# Editing a nanobody against a Selenomonas protein

The starting design was a 122-residue nanobody modelled against an adenylyltransferase/cytidyltransferase family protein from Selenomonas montiformis, possibly a single domain of it.

Target sequence: MKISDVVAKHKKYHVGYIAGVFDLFHIGHLNMFKRAKEQCEYLIVGVVPDEDVIASKHTEPFVPFDERIEMVRSCRYVDEAVRIPVGYGDTDVAWRSLHFDVQFSGSDYEHDPVWLRKKEWLEERGSTMVFFPYTQSTSSTKLKKLIAERLI

Starting nanobody: QVQLQESGGGLVQAGGSLRLSCAASGNISNIYRSGWYRQAPGKEREFVASISSSDNTQYADSVKGRFTISRDNAKNTVYLQMNSLKPEDTAVYYCAVRSSIMTRGIRVTEYWGQGTQVTVSS

Predicted complex (target, then binder):
């Protein structure tokens, strides 16, 4: 029995949502889920399918979708892992399908006009967006760069 | 499966106050968030305020500091206290609730009241 089960309904939000690729899963991803779960009673994580990663980033992810979503689904903080209903970053489509109360995002987007418009869109509908404070640690980009530099 | 009845609307002069009520009946045990939305003629419906079963509140920027949402669990009723009313607050105000059911995953449903008119004259 978790302490959170004893203190039901003390969390600020009911249904929380995170979207991402989660390629080369690492502690930064896990910490994001942990921080999100501290603020919501039920955490849904949307995982971007391979075809949408290829379309947006013009390269295949290192880890195929079925493995990426299984890693996400296995995290103790994740209540539900889903294939993202549309491409990464389509907050309006995800919201209409999932009806989450809050979307969590990293602080990299905190001042991005596109993401601030997504936040406004959610707030017009009684939901919101929360940007996590930035913590410099392992990232998929740093890992990919280190791997490329060391393959000589 | 959830019925919502709004009350407390009416005509008021600018600077005045009104209190809206939303009484919920039916299968209400799974309601986790209740709120108010409004729609002025020729405009889209917009969020006003909401309150969770844990008393966490959210307000639209246009009403912060003037409106207060609260609830009374014993009466299954949510209130919107509207102070310092302005003509631009004129709209039909709708009560809405979010309810969730756990099946193989979470399922969220929204229920809406029929609305109550608020008119603020200058």
């Amino acid at each position: 029995m978790k302490i959170s089960d004893v203190v039901a309904k003390h969390k600020k939000y009911h249904v929380g949502y995170i979207a991402g690729v989660f390629d080369l899963f690492h502690i930064g991803h896990l910490n994001m889920f942990k921080r999100a779960k501290e603020q919501c009673e039920y955490l849904i994580v949307g995982v971007v399918p391979d075809e949408d990663v290829i379309a947006s980033k013009h390269t295949e992810p290192f880890v195929p979708f079925d493995e990426r979503i299984e890693m996400v689904r296995s995290c103790r903080y994740v209540d539900e892992a889903v294939r993202i209903p549309v491409g990464y970053g389509d907050t309006d489509v995800a919201w209409r399908s999932l009806h989450f109360d809050v979307q969590f995002s990293g602080s990299d987007y905190e001042h991005d006009p596109v993401w601030l418009r997504k936040k406004e869109w959610l707030e017009e509908r009684g939901s919101t967006m929360v940007f996590f404070p930035y913590t410099q640690s392992t990232s998929s980009t740093k890992l990919k760069k280190l791997i490329a530099e060391r393959l000589i | 499966q959830v019925q919502l009845q709004e009350s407390g609307g009416g005509l008021v002069q600018a600077g005045g106050s009104l209190r809206l009520s939303c009484a919920a009946s039916g299968n209400i045990s799974n309601i986790y968030r209740s709120g108010w939305y409004r729609q002025a003629p020729g405009k889209e419906r917009e969020f006003v305020a909401s309150i969770s079963s844990s008393d966490n509140t959210q307000y639209a920027d246009s009403v912060k500091g003037r409106f207060t949402i609260s609830r009374d669990n014993a009466k299954n009723t949510v209130y919107l206290q509207m102070n310092s009313l302005k003509p631009e607050d004129t709209a039909v105000y709708y009560c809405a609730v979010r309810s969730s059911i756990m099946t193989r995953g979470i399922r969220v449903t929204e229920y809406w009241g029929q609305g109550t008119q608020v008119t603020v004259s200058s």

Residues are numbered sequentially along each chain, without an antibody numbering scheme. All structures and outcomes here were computed, and none was measured.

The nanobody's CDR3 packed against the target's Tyr42 and His99, while its Arg98 formed a salt bridge with target Asp101. In CDR1, Tyr32 touched target His14 and Asp101, and CDR2 reached target Lys12 and Ser127. Framework residues Tyr37 and Phe47 met the helix end around target Arg125.

Each trial edited the parent sequence, meaning the best design so far.

## Trial 1: Met102Glu/Glu110Tyr

Met102Glu/Glu110Tyr probably impaired binding severely, leaving no reliable pose. In CDR3, Met102 had packed against target Tyr42, whereas Glu110 only grazed target Trp95 and His99. Putting a charge against the aromatic ring is a plausible cause, though neither edit was tested alone.

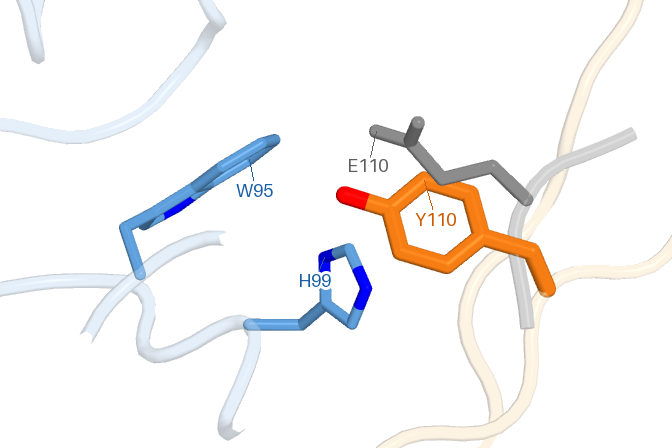
Glu110Tyr beside target Trp95 and His99, with the old side chain gray, the new one orange and target residues blue. Only one of the repeated predictions is pictured each time, with dashes for its possible hydrogen bonds; the discussion ignores those that don't recur across predictions.

## Trial 2: Asn56Leu/Arg104Gly

Introducing Asn56Leu/Arg104Gly raised the predicted affinity. In CDR2, Asn56 had hydrogen-bonded to the backbone of target Lys12. Leucine gave up that bond but packed on both Lys12 and Tyr13, whose carbon-rich side chains may suit it. Position 104 made no lasting contact either way.

Elsewhere, binder Arg33 gained a salt bridge to target Asp101 and contact with Gly126, while binder Tyr32 lost Asp101 and Tyr37 lost its hydrogen bond. Both edits were carried forward.

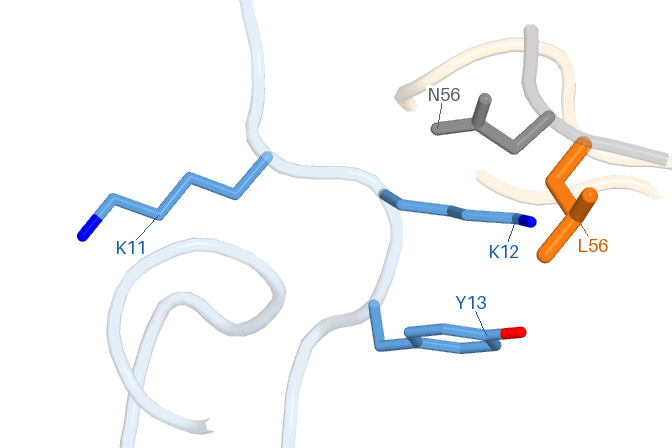
Asn56Leu beside target Lys11, Lys12 and Tyr13.

## Trial 3: Ser53Arg/Gln58Met

Ser53Arg/Gln58Met strengthened modelled binding. Ser53 had hardly reached target His10, and the longer arginine packed against it. Met58 traded glutamine's hydrogen bond to the backbone of target Ser127 for packing across Gly126 and Ser127. Broader contact at either CDR2 position could explain the gain, and both edits joined the parent sequence.

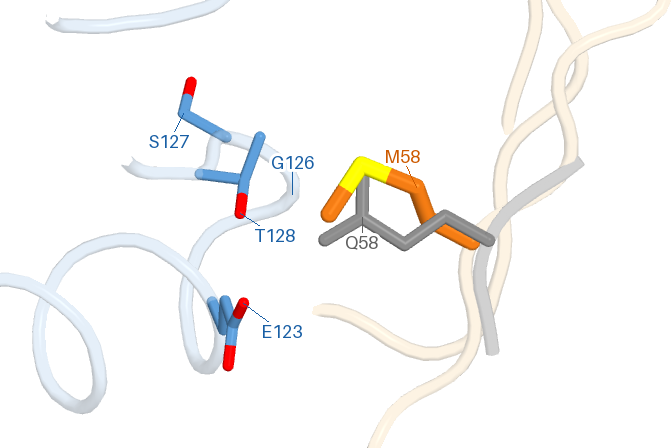
Gln58Met beside target Glu123, Gly126, Ser127 and Thr128.

## Trial 4: Tyr32Thr/Arg53Gln

Tyr32Thr/Arg53Gln probably impaired binding. Thr32 still packed on target His14, and Gln53 added a hydrogen bond to target His10 while keeping its packing. The contacts do not explain the decline.

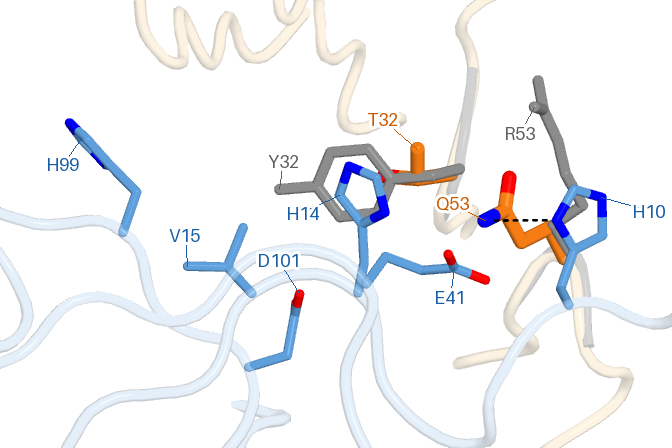
Tyr32Thr/Arg53Gln near target His10, His14, Glu41 and Asp101.

## Trial 5: Tyr32Thr/Ile106Glu

Introducing Tyr32Thr/Ile106Glu sharply lowered predicted affinity, and no dependable pose emerged. Ile106 in CDR3 had packed on target Tyr42 and bonded to it through the backbone. Since Thr32 had allowed a pose before, suspicion falls on glutamate, a poor match for a largely hydrophobic strand surface near target Glu80.

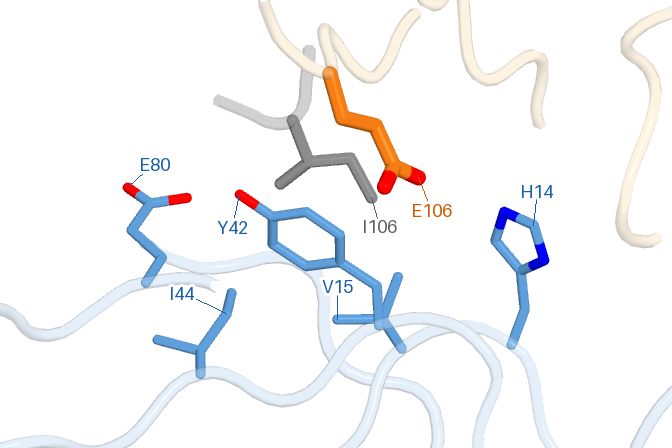
Ile106Glu laid onto the parent sequence's pose, near target Val15, Tyr42, Ile44 and Glu80.

## Trial 6: Met58Gln/Ile106Lys

Met58Gln/Ile106Lys greatly weakened computed binding, with no convincing placement. Restoring Gln58 undid the methionine packing on target Gly126 and Ser127, but earlier designs had docked with glutamine there. Lysine against target Tyr42 is the likelier problem, suggesting that neither charge suits position 106.

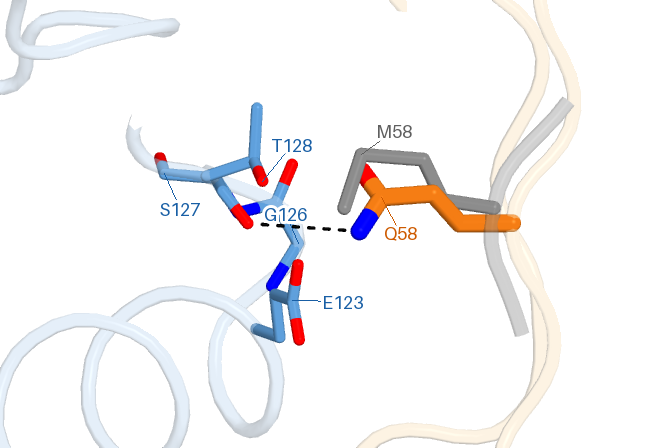
Met58Gln beside target Glu123, Gly126 and Ser127.

## Trial 7: Arg98Ile/Ile106Val

Arg98Ile/Ile106Val probably damaged binding badly, and the pose became uncertain. Isoleucine could replace neither Arg98's salt bridge to target Asp101 nor its hydrogen bond to the His99 backbone. Valine also offered target Tyr42 less surface, so either edit may have contributed.

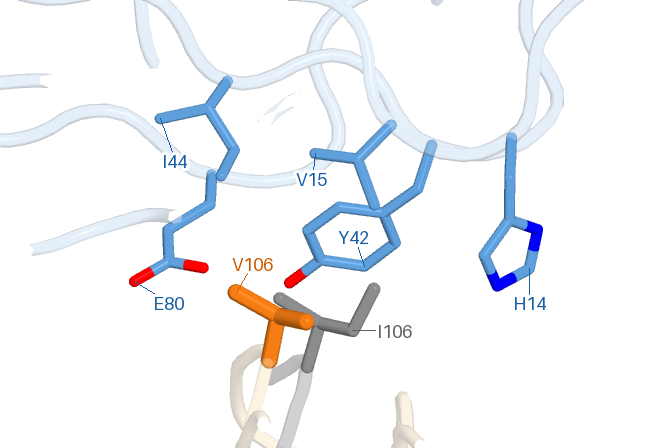
Ile106Val near target Val15, Tyr42 and Ile44.

## Trial 8: Arg33Ile/Arg53Val

Introducing Arg33Ile/Arg53Val cut predicted affinity steeply, leaving no trustworthy pose. Arg33 in CDR1 had paired with target Asp101 and hydrogen-bonded to the backbone of Arg125 and Gly126, while Arg53 lay against target His10. The short, nonpolar replacements presumably lacked the necessary reach and hydrogen-bond donors.

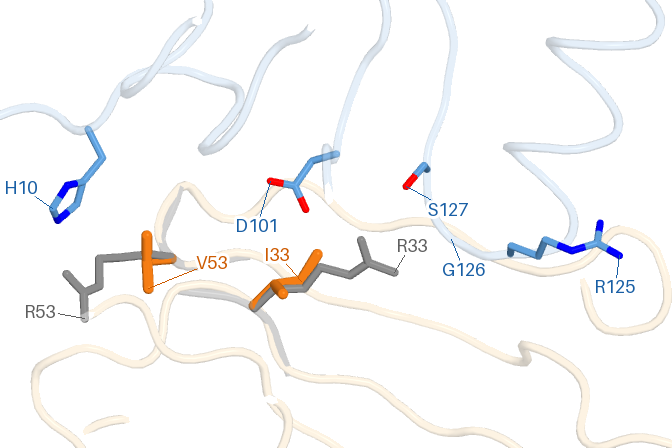
Arg33Ile/Arg53Val laid onto the parent sequence's pose, near target His10, Asp101, Arg125 and Gly126.

## Trial 9: Ser52Lys/Arg53Ile

Ser52Lys/Arg53Ile weakened predicted binding. Ile53 kept the packing on target His10. Ser52 had only brushed target Lys12, but lysine reached Asp101, and binder Arg33 lost its bonds to Asp101 and Gly126. The new lysine may have competed with Arg33 without adequately replacing it.

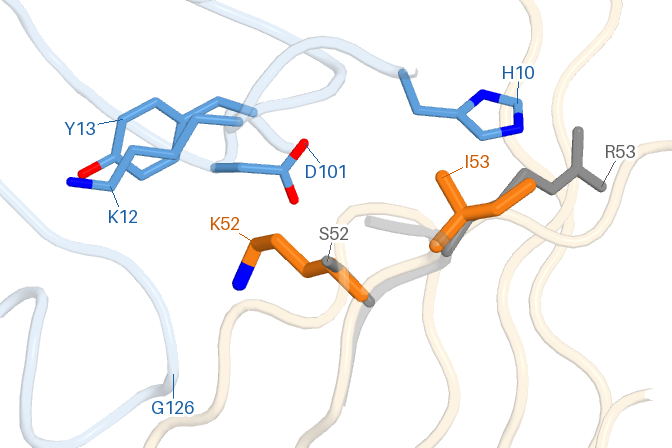
Ser52Lys/Arg53Ile near target His10, Lys12, Asp101 and Gly126.

## Trial 10: Tyr32Leu/Met58Ser

Tyr32Leu/Met58Ser probably impaired binding heavily, and no pose could be trusted. The edits removed the ring packed on target His14 and the long side chain covering target Gly126 and Ser127. Thinning both patches together may have been too costly.

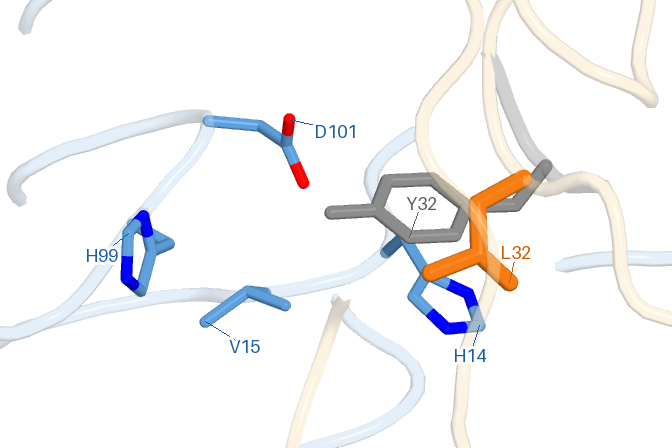
Tyr32Leu laid onto the parent sequence's pose, near target His14, His99 and Asp101.

## Trial 11: Tyr32Gly/Gly105Leu

Introducing Tyr32Gly/Gly105Leu greatly lowered expected affinity, without a settled pose. Gly32 left no side chain for target His14. Gly105 had only skimmed target Tyr42 and Glu80, but leucine may have crowded them or restricted the bend of CDR3.

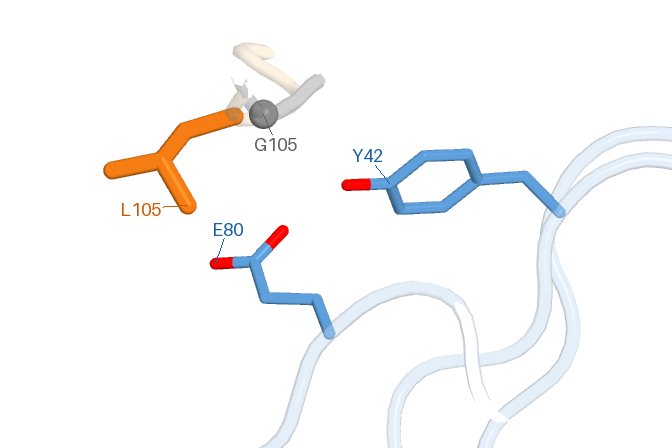
Gly105Leu beside target Tyr42 and Glu80.

## Trial 12: Ser54Asp/Arg98Asn

Ser54Asp/Arg98Asn weakened modelled binding drastically, leaving the placement unresolved. Ser54 in CDR2 had packed on target Lys12 and hydrogen-bonded to its backbone. Aspartate cannot donate a hydrogen bond as serine can, and neutral Asn98 could not form a salt bridge with target Asp101. Either change might account for the drop.

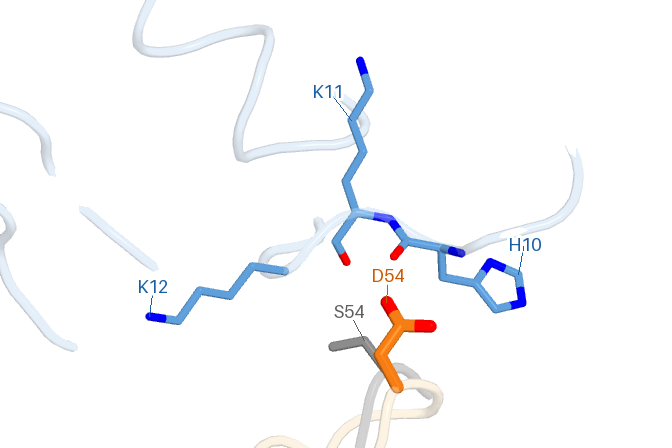
Ser54Asp laid onto the parent sequence's pose, near target His10, Lys11 and Lys12.

## Trial 13: Arg33Asn/Arg98Met

Arg33Asn/Arg98Met probably undermined binding severely, and no credible pose remained. Both arginines had formed salt bridges with target Asp101. Removing them together probably left that acid without a nearby countercharge.

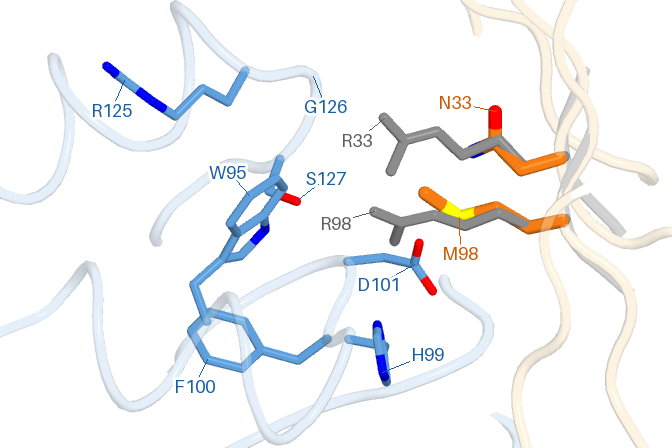
Arg33Asn/Arg98Met laid onto the parent sequence's pose, near target His99, Asp101, Arg125 and Gly126.

## Trial 14: Arg53His/Ser100Gln

Introducing Arg53His/Ser100Gln markedly lowered predicted affinity, and the docking became unreliable. Arg53 had packed on target His10, and Ser100 in CDR3 had hydrogen-bonded to target His14. Other residues at 53 had preserved a pose, so the larger Gln100 may have fitted poorly, although it was not tested alone.

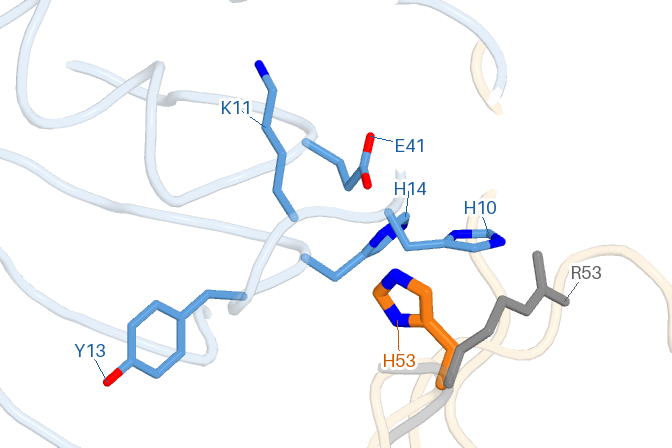
Arg53His near target His10, His14 and Glu41.

## Trial 15: Ser54Gln/Met102Asn

Ser54Gln/Met102Asn greatly weakened predicted binding, and the pose shifted. Gln54 packed on target His10 in place of serine's hold on Lys12. Met102 had covered target His14 and Tyr42, but the shorter, polar asparagine scarcely met Tyr42. Binder Phe47, Arg53 and Leu56 also lost contacts, suggesting a loosening across the interface.

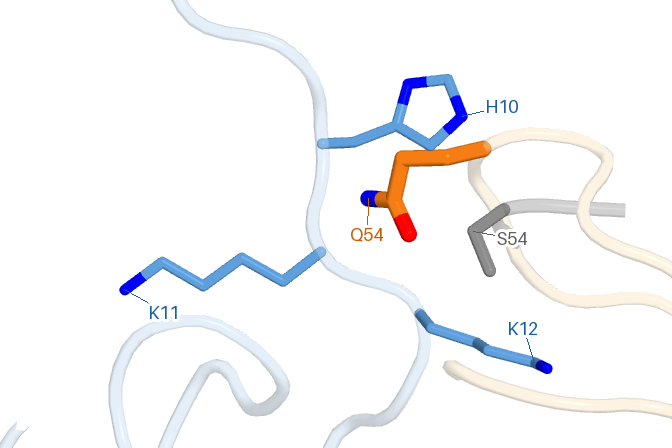
Ser54Gln beside target His10, Lys11 and Lys12.

## Trial 16: Ser52Thr/Ile106Leu

Ser52Thr/Ile106Leu probably made little difference to binding, and the parent sequence stayed. Thr52, like serine, just grazed target Lys12. Leu106 preserved the packing and backbone bond with target Tyr42 and also reached Val15. Binder Arg33 lost its salt bridge to target Asp101, so that loss need not always be costly.

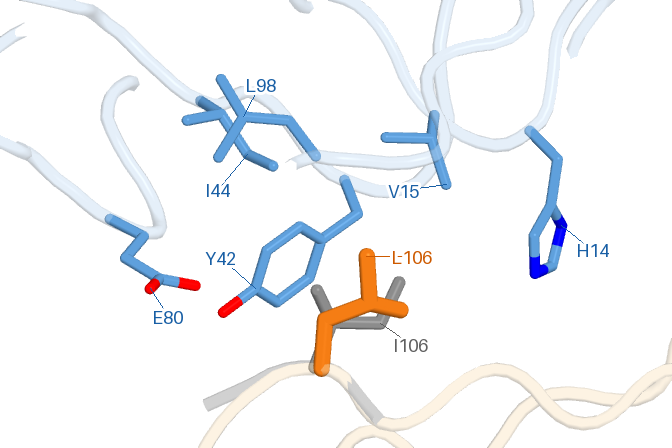
Ile106Leu near target Val15, Tyr42 and Ile44.

## Trial 17: Met102His/Ile106Phe

Introducing Met102His/Ile106Phe lowered computed affinity substantially. His102 kept target Tyr42 but lost His14. Phe106 reached target Ile44 but lost the backbone bond to Tyr42, and binder Val108 came off target His99. The rigid rings may have kept CDR3 from lying close to the strand.

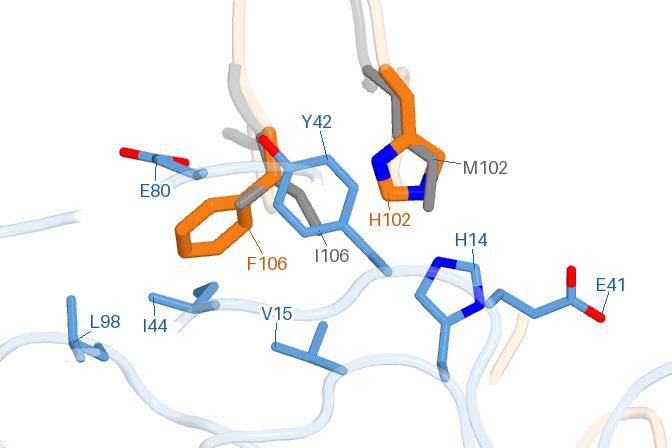
Met102His/Ile106Phe near target His14, Tyr42 and Ile44.

## Trial 18: Arg33Lys/Ser99Thr

Arg33Lys/Ser99Thr strengthened predicted binding. Lys33 retained the salt bridge to target Asp101 and the bond to the Gly126 backbone, while giving up the Arg125 bond and Gly126 packing. Binder position 99 made no persistent contact before or after. Binder Arg53 gained hydrogen bonds to target His10 and His14, and Met58 reached target Glu123, so the benefit may have been indirect. Both edits were kept.

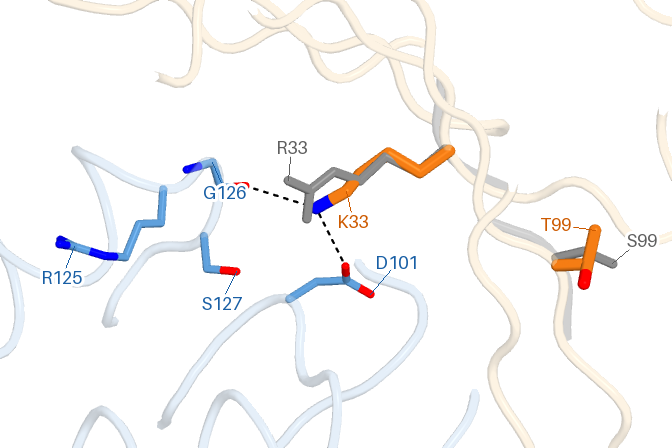
Arg33Lys/Ser99Thr near target Asp101, Arg125, Gly126 and Ser127.

## What this target wants

The best design carried Arg33Lys/Ser53Arg/Asn56Leu/Gln58Met/Ser99Thr/Arg104Gly. It was predicted to bind far better than the start, with a confidently modelled interface.

Final nanobody: QVQLQESGGGLVQAGGSLRLSCAASGNISNIYKSGWYRQAPGKEREFVASISRSDLTMYADSVKGRFTISRDNAKNTVYLQMNSLKPEDTAVYYCAVRTSIMTGGIRVTEYWGQGTQVTVSS

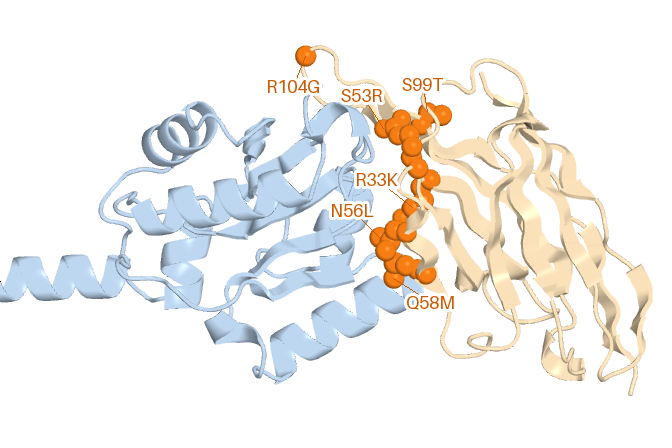
The final complex, with the target pale blue, the binder pale orange and the changed side chains as orange spheres.

Because edits came in pairs, preferences at single positions remain inferences. The predictions favor a positive charge at binder position 33, facing target Asp101. They also favor keeping Arg98: every pair replacing it lost the pose, although it made no steady contact in the final model.

Along the target's His10 to His14 loop, they favor binder Tyr32 for packing, small hydroxyl side chains at 54 and 100, and leucine at 56. Arginine suits position 53, where it finally reached both histidines and formed a salt bridge with target Glu41.

Around target Tyr42, they favor nonpolar, non-aromatic side chains: methionine at binder position 102 and isoleucine or leucine at 106, with Val108 nearby on target His99. Binder Phe47 and Met58 cover the target's Glu123 to Ser127 stretch.

The predictions argue against charges or rings at binder positions 102 and 106, enlarging Ser54, Ser100 or Gly105, shrinking Tyr32 or Met58, and removing the positive charges near target Asp101.